# Nanobody mutations against a Flavobacteriaceae STAS/SEC14 domain-containing protein

The target was a STAS/SEC14 domain-containing protein from Flavobacteriaceae.

Target sequence: MKFEESKNIIEFVHKKIQLPFGRFFICEDFVVAELNQEIHVDWLTIQKIAHMIIEQYGTSKKIGFISNKVNSYSIDPFVWVTFSKEYDFIESTAIIWYNNAGFMSATLEKMFLKNNVKLCESLEEAIHWVLSSEEIKN

Starting nanobody sequence: EVQLVESGGGLVQPGGSLTLSCAASGFTFSDNGMAWYRQAPGKKRELVAYISIKGDTYYMKSVKGRFTISRDNAKNSVYLQMNSLRAEDTAVYYCAARFLYEIDDYWGQGTLVTVSS

The two are predicted to dock like this:
Amino acid sequence: MKFEESKNIIEFVHKKIQLPFGRFFICEDFVVAELNQEIHVDWLTIQKIAHMIIEQYGTSKKIGFISNKVNSYSIDPFVWVTFSKEYDFIESTAIIWYNNAGFMSATLEKMFLKNNVKLCESLEEAIHWVLSSEEIKN
Amino acid sequence: EVQLVESGGGLVQPGGSLTLSCAASGFTFSDNGMAWYRQAPGKKRELVAYISIKGDTYYMKSVKGRFTISRDNAKNSVYLQMNSLRAEDTAVYYCAARFLYEIDDYWGQGTLVTVSS
Repeated sequence: MKFEESKNIIEFVHKKIQLPFGRFFICEDFVVAELNQEIHVDWLTIQKIAHMIIEQYGTSKKIGFISNKVNSYSIDPFVWVTFSKEYDFIESTAIIWYNNAGFMSATLEKMFLKNNVKLCESLEEAIHWVLSSEEIKN
Repeated sequence: EVQLVESGGGLVQPGGSLTLSCAASGFTFSDNGMAWYRQAPGKKRELVAYISIKGDTYYMKSVKGRFTISRDNAKNSVYLQMNSLRAEDTAVYYCAARFLYEIDDYWGQGTLVTVSS
């Protein structure tokens, strides 16, 4: 389910940011990412996402990241190895999948991510997971 | 027309220091994050440092503690102070404007930094 179609649009104060490759919902302690259909995610894409997060939260705050796979896209999962080495502001990650292809992609991405990662089946599960971290609750 | 003009590159000995400058025009400088990238021969261009609109800074791990990015919105300029330079810092350094709403960034022509005995 898309973030804008869920109860979370009412329950969480947020700012929507539209980029050429996806939309992002900036909440107080987490961001929801919904990338566009049929894009290819490379390192430049990941850097732009990281820098957008820095613009919204600064460099000293730890946040949760929710990858809401409502669309189908390709990604080189090795970008996550580089990300984990270069950036440290993501405390926990949830990846929401809706079909078998999304589950397979999410499983591969989880293998390459360094931080706490949970594969989730709903926005509610994902939000609960990222907000359960001691670093984020405060 | 967006223009980014780097300066301050040159030859420096290991352990030395150098300051790069980038003069920007053709866009609202204070509304955009700015970055320094570098490209060594045979390597892909890599992010060196980023400075946000609010002045928050990010550095690649190999330069953290040695390099400092800063900006002067009144002069439409971004700077890279490079200290404790090493041979592996040898590269062409590029200034970039990070336009979040566009797929591509805008780049300067580059300035060469050579760290050699």

All complexes were modelled, and the binding outcomes were predicted from them rather than measured.

## Y to M at position 58

The first candidate changed Y to M at binder position 58 (numbered sequentially), in CDR2. The tyrosine lay against target I54, E86 and Y87 and hydrogen-bonded to the E86 backbone. The model suggested higher affinity than that of the starting design, and this candidate became the current lead.

M58 kept I54 and Y87 but lost E86, while binder Y50 gained contact with target I54, and binder L100 with target H51. A flexible nonpolar side chain may have let the binder settle closer.

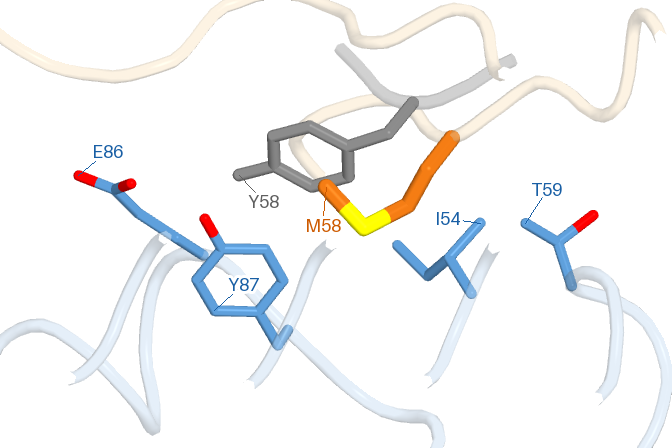
Y to M at position 58, with the old side chain in gray, the new one in orange and target I54, T59, E86 and Y87 in blue. Throughout, dashed lines are the polar contacts of just the one model drawn; a bond that most other predictions lack is treated as absent in the text.

## R to Y at position 98

In CDR3, R98 contacted K48 and H51 on a target helix and hydrogen-bonded to H51. Mutation to Y appeared detrimental to predicted binding and was not kept. The candidate could not be placed reliably, possibly because a rigid ring fitted poorly beside the helix.

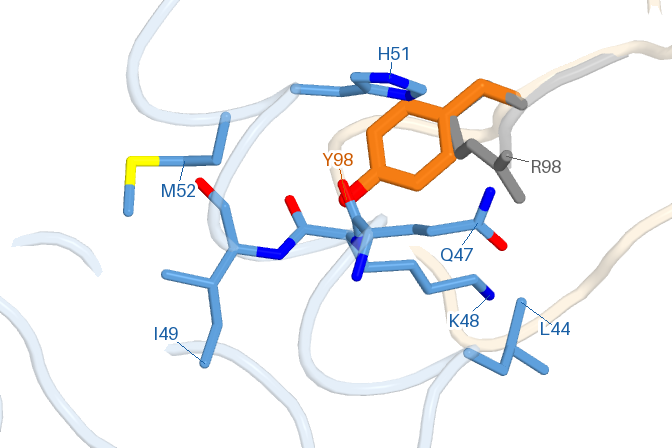
R to Y at position 98, overlaid on the earlier pose, with target Q47, K48, H51 and M52.

## Y to M at position 101

Y101, in CDR3, rested against L19 on a target strand and was changed to M. The candidate's predicted affinity was roughly maintained, and the current lead stayed. M101 only grazed target Q18, L19 and P20, and binder L100 lost target H51, suggesting that the aromatic contact was dispensable.

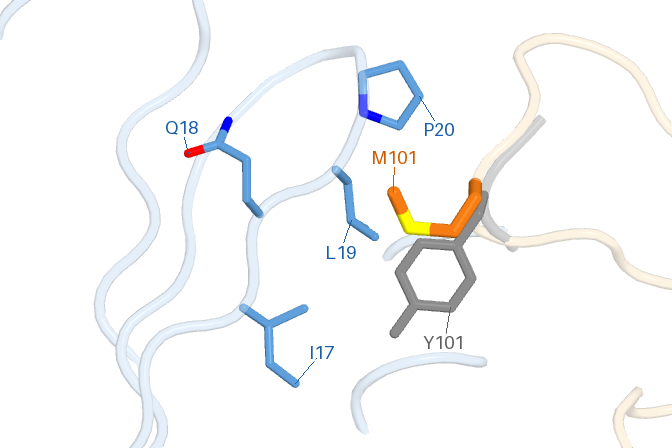
Y to M at position 101, with target I17, Q18, L19 and P20.

## K to D at position 54

CDR2 residue K54 made only marginal contact with target E55. With D in its place, the binder was predicted to bind far worse, and K was retained. No dependable pose emerged, but repulsion between the new carboxylate and target E55 was a plausible cause.

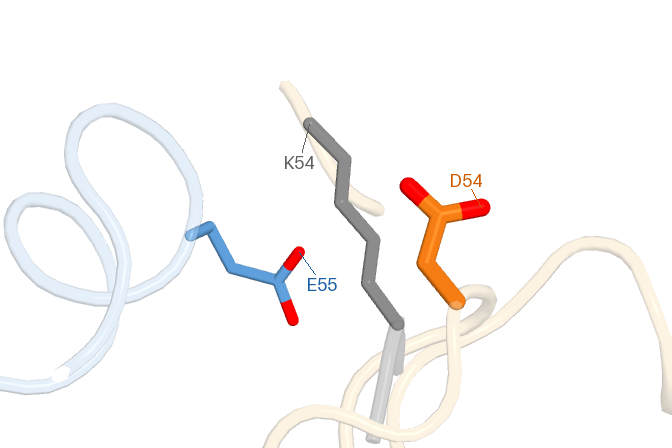
K to D at position 54, with target E55.

## T to A at position 57

T57, in CDR2, formed a backbone hydrogen bond to T59 in a target loop. When it was changed to A, computed affinity climbed, and this candidate, which also carried M58, became the current lead. A57 lost the bond and scarcely reached T59, so the contacts did not explain the gain.

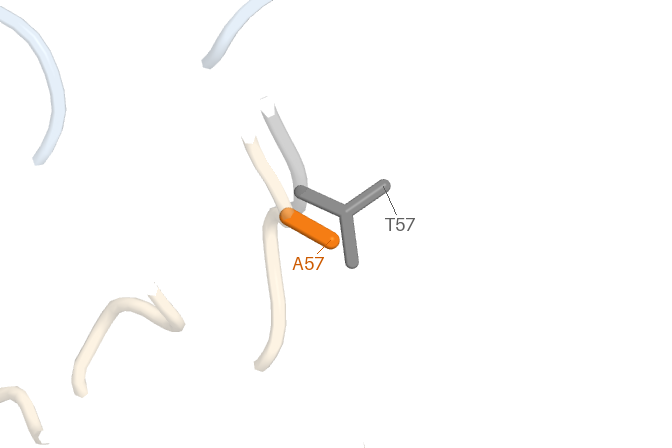
T to A at position 57, with no target residue close enough to be drawn.

## Y to Q at position 101

Binder Y101, still against target L19, was changed to Q. The candidate was predicted to bind about as well as the current lead and was not adopted. Q101 hydrogen-bonded to the target Q18 backbone, while binder L100 lost target H51. This position apparently accepted a flexible side chain, whether polar or nonpolar.

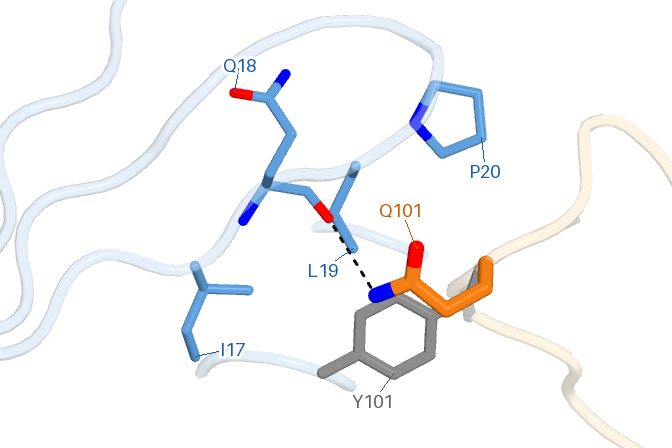
Y to Q at position 101, with target I17, Q18, L19 and P20.

## Y to R at position 50

Y50, in CDR2, lay across target H51 and I54 and hydrogen-bonded to E55. The model suggested that mutation to R left affinity far below that of the current lead, and it gave no trustworthy pose. Although arginine could in principle pair with E55, it probably could not replace the ring's fit against the helix.

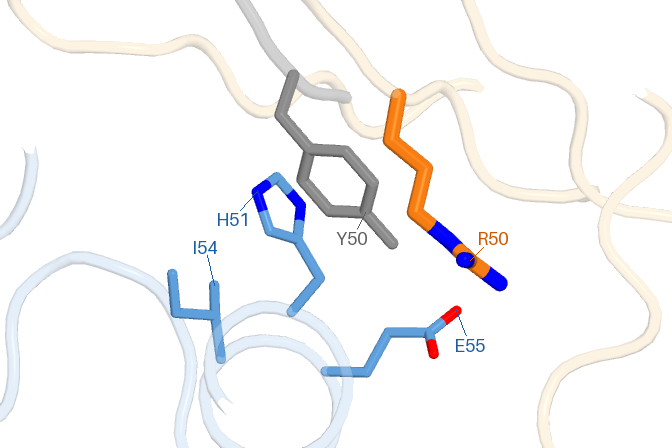
Y to R at position 50, with target H51, I54 and E55.

## L to N at position 100

CDR3 residue L100 nestled against target K48, H51 and M52. Mutation to N appeared highly detrimental to predicted binding and was not kept. The binding geometry was uncertain, but a polar amide was probably a poor match for M52 and the aliphatic stem of K48.

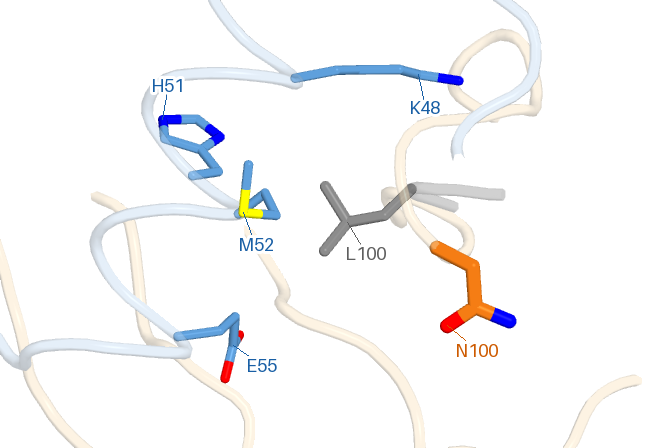
L to N at position 100, overlaid on the earlier pose, with target K48, H51, M52 and E55.

## R to Q at position 98

Binder R98, which contacted target K48 and hydrogen-bonded to H51, was changed to Q. The candidate's predicted affinity decreased sharply, and the current lead stayed. Q98 still hydrogen-bonded to H51 but lost the packing against both residues, suggesting that this bond alone was insufficient.

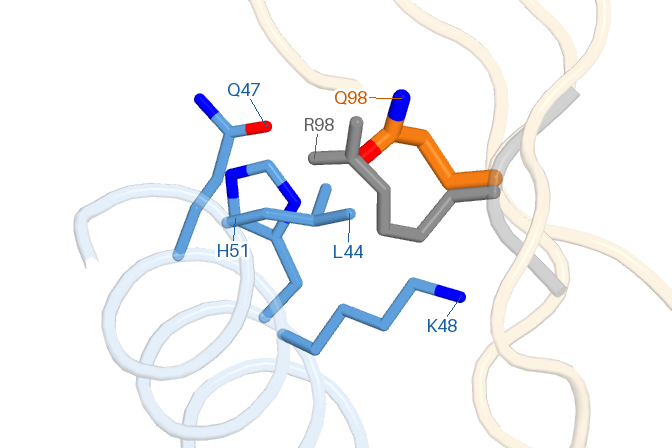
R to Q at position 98, with target L44, Q47, K48 and H51.

## D to H at position 105

D105, in CDR3, formed a salt bridge with target K48. With H in its place, the binder was expected to bind far worse than the current lead. Its placement was unresolved, but a mostly neutral histidine would likely have deprived K48 of its charge partner.

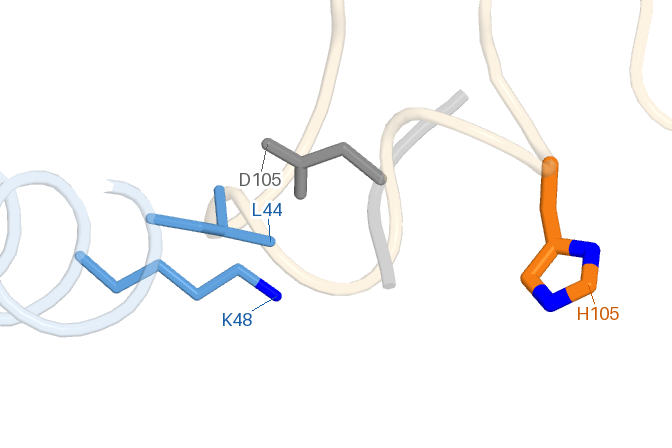
D to H at position 105, overlaid on the earlier pose, with target L44 and K48.

## R to F at position 98

Binder R98, lying against target K48 and hydrogen-bonded to H51, was changed to F. The candidate was predicted to associate much less readily than the current lead. As with tyrosine, no reliable pose was obtained, consistent with an aromatic ring being the wrong shape for this space.

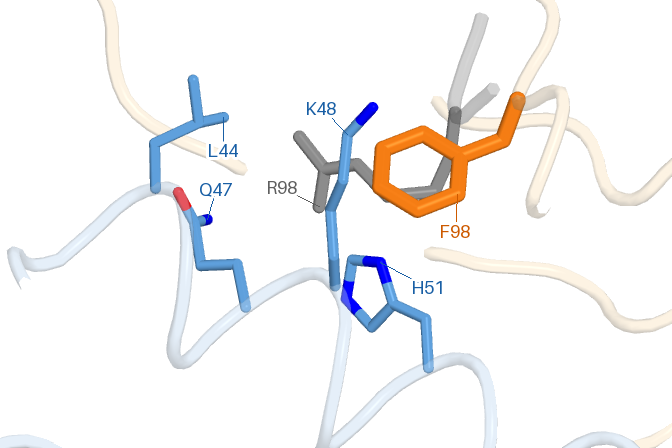
R to F at position 98, with target L44, Q47, K48 and H51.

## E to R at position 102

E102, in CDR3, hydrogen-bonded through its backbone to target K48. When it was changed to R, computed affinity fell steeply, and E was retained. The complex could not be modelled with confidence. Although the original bond did not use the side chain, charge reversal may have repelled K48 or reshaped the loop around it.

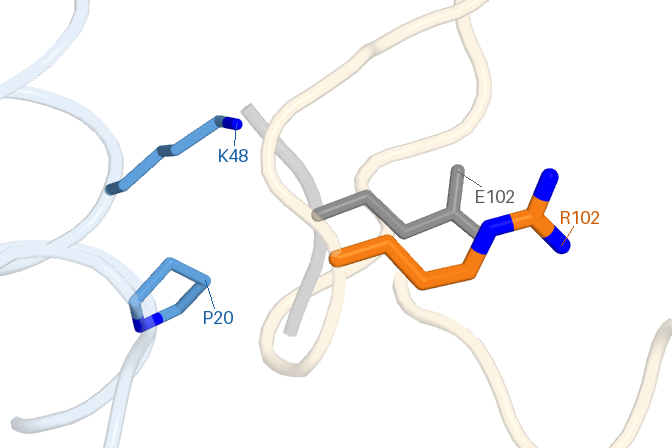
E to R at position 102, with target P20 and K48.

## R to I at position 98

Binder R98, with its contact to target K48 and hydrogen bond to H51, was changed to I. The model suggested higher affinity, and this candidate became the current lead, carrying A57 and M58 forward.

I98 only brushed H51. In the binder framework, M60 gained contact with target E86, and K61 gained hydrogen bonds to the target K85 backbone and, through its own backbone, to E86. Binder L47 lost target H51, while binder L100 lost its packing, and D104 its backbone hydrogen bond, with target K48. A compact aliphatic residue may have eased charge repulsion near K48 and let the binder reseat. Charge removal alone could not account for the gain, since Q, F and Y were also neutral.

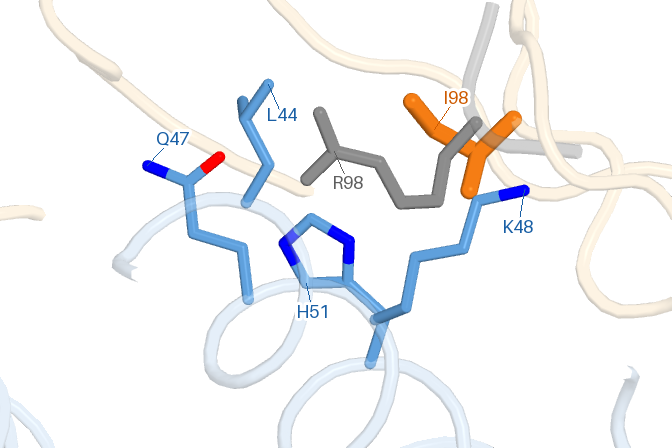
R to I at position 98, with target L44, Q47, K48 and H51.

## Y to P at position 50

Binder Y50 contacted target H51 and I54 and hydrogen-bonded to E55. Mutation to P appeared strongly detrimental to predicted binding and was not kept.

P50 retained only I54, and binder K61 lost its hydrogen bonds to target K85 and E86 and its packing against E86. Binder L47, S52 and A57 gained contacts with target Y87, E55 and T59, respectively. These apparently could not offset losing the ring and hydroxyl, and proline may also have distorted the backbone.

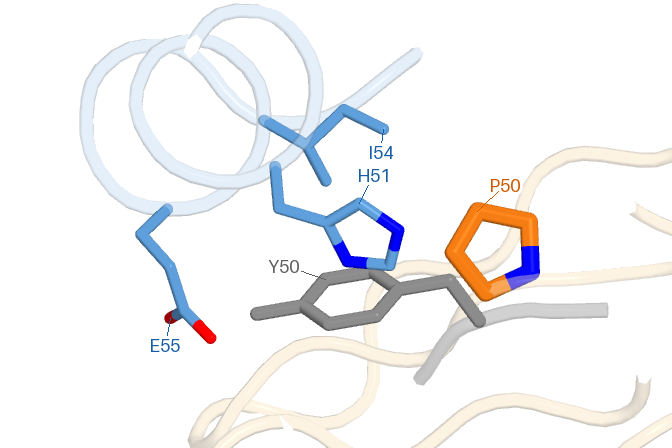
Y to P at position 50, with target H51, I54 and E55.

## Y to I at position 101

Binder Y101, resting on target L19, was changed to I. The candidate's predicted affinity decreased greatly relative to the current lead, and its pose was uncertain. Because M and Q had been tolerated, albeit in earlier leads, branching at the β-carbon may have disturbed the CDR3 loop.

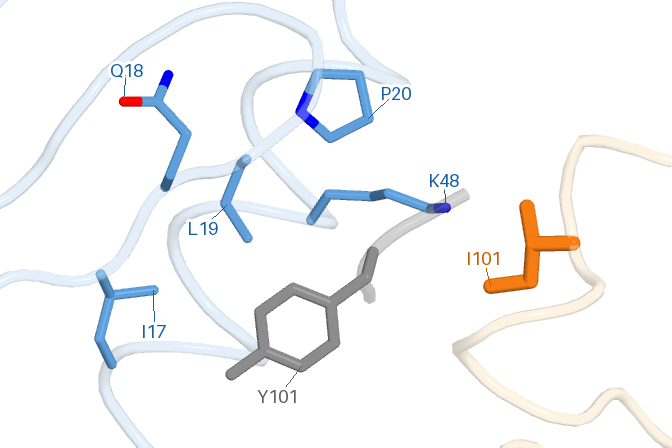
Y to I at position 101, overlaid on the earlier pose, with target Q18, L19, P20 and K48.

## S to K at position 52

CDR2 residue S52 lightly touched target I54 and E55. With K in its place, the binder was predicted to bind far worse, and S was retained. No convincing pose was found. The long side chain may have lacked room, outweighing any attraction to E55.

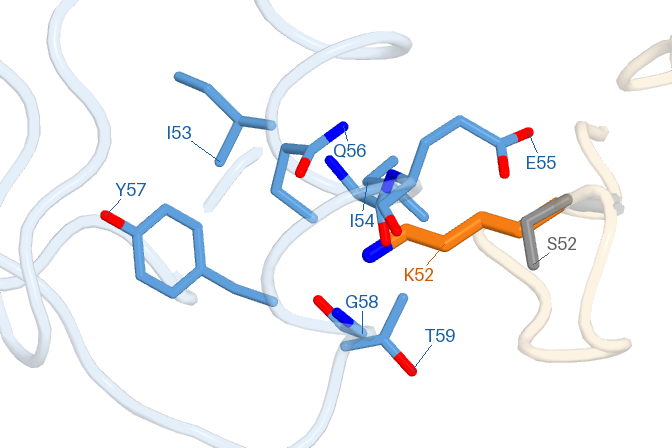
S to K at position 52, overlaid on the earlier pose, with target I54, E55 and neighbouring residues.

## A to V at position 57

Binder A57 was in only faint contact with target T59. When it was changed to V, computed affinity dropped, and the current lead stayed. V57 regained the backbone hydrogen bond to T59 that threonine had made. Both β-branched residues fared worse than alanine, suggesting that a small side chain mattered more than this bond.

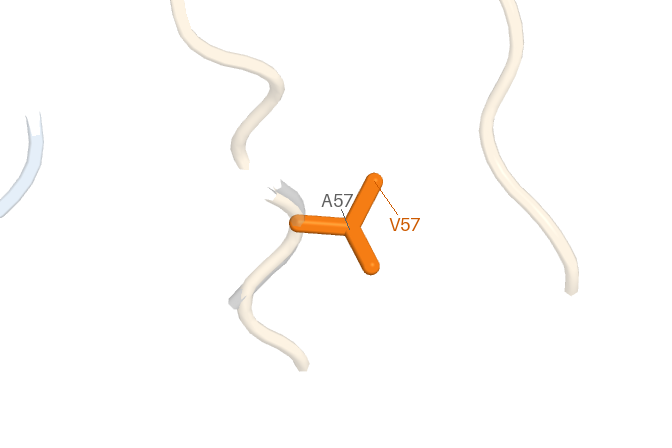
A to V at position 57, with no target residue close enough to be drawn.

## D to Q at position 104

D104, in CDR3, just reached target K48 and was changed to Q. The candidate was predicted to associate far less readily than the current lead and had no well-defined pose. So slight a contact did not explain the loss, although the acid may have attracted K48 from a distance or supported the loop's shape.

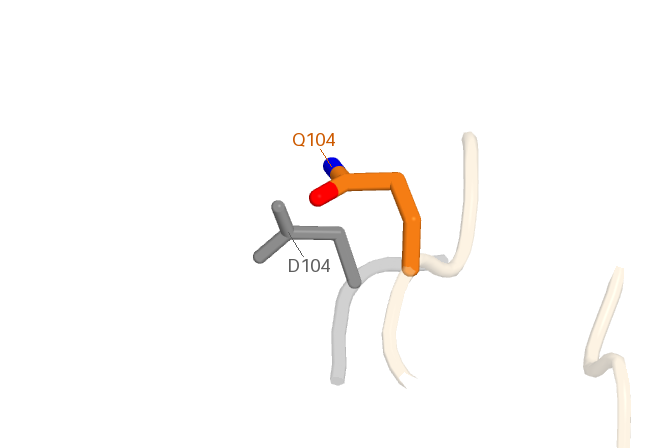
D to Q at position 104, overlaid on the earlier pose, with no target residue close enough to be drawn.

## The combined mutations at positions 57, 58 and 98

The best design carried T to A at position 57, Y to M at position 58 and R to I at position 98. It was predicted to bind far better than the starting design, and its interface was modelled with confidence.

Final nanobody sequence: EVQLVESGGGLVQPGGSLTLSCAASGFTFSDNGMAWYRQAPGKKRELVAYISIKGDAMYMKSVKGRFTISRDNAKNSVYLQMNSLRAEDTAVYYCAAIFLYEIDDYWGQGTLVTVSS

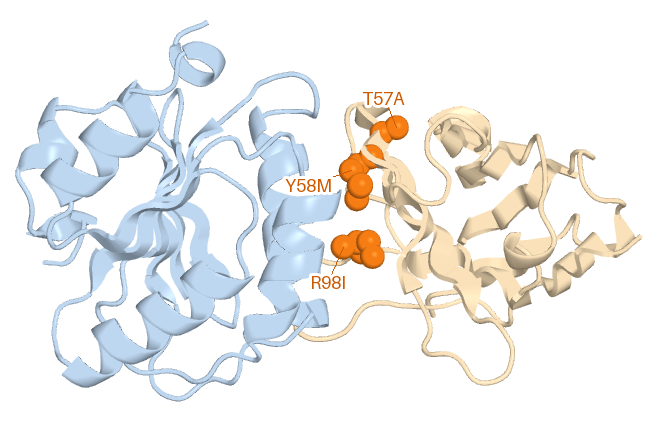
The whole final complex, with the target in pale blue, the binder in pale orange and the side chains that differ from the start as orange spheres.

The predictions favored a binder that gripped the target helix spanning Q47 to E55. CDR3 surrounded target K48 with backbone hydrogen bonds from F99, E102 and I103 and a salt bridge from D105, and acids were preferred over the replacements tried at positions 102, 104 and 105. Nonpolar L100 of the binder covered target H51 and M52, while aromatic Y50 spanned target H51 and I54 and hydrogen-bonded to E55. Flexible, nonpolar M58 met target I54 and Y87, and framework M60 and K61 extended the interface over target K85 and E86.

Elsewhere on the binder, the predictions favored small residues at positions 52 and 57 and aliphatic I at 98, and tolerated Y, M or Q at 101. They disfavored aromatic residues or Q at 98, β-branching at 57 and 101, a polar amide at 100, loss of the tyrosine at 50, and like charges placed near target K48 or E55.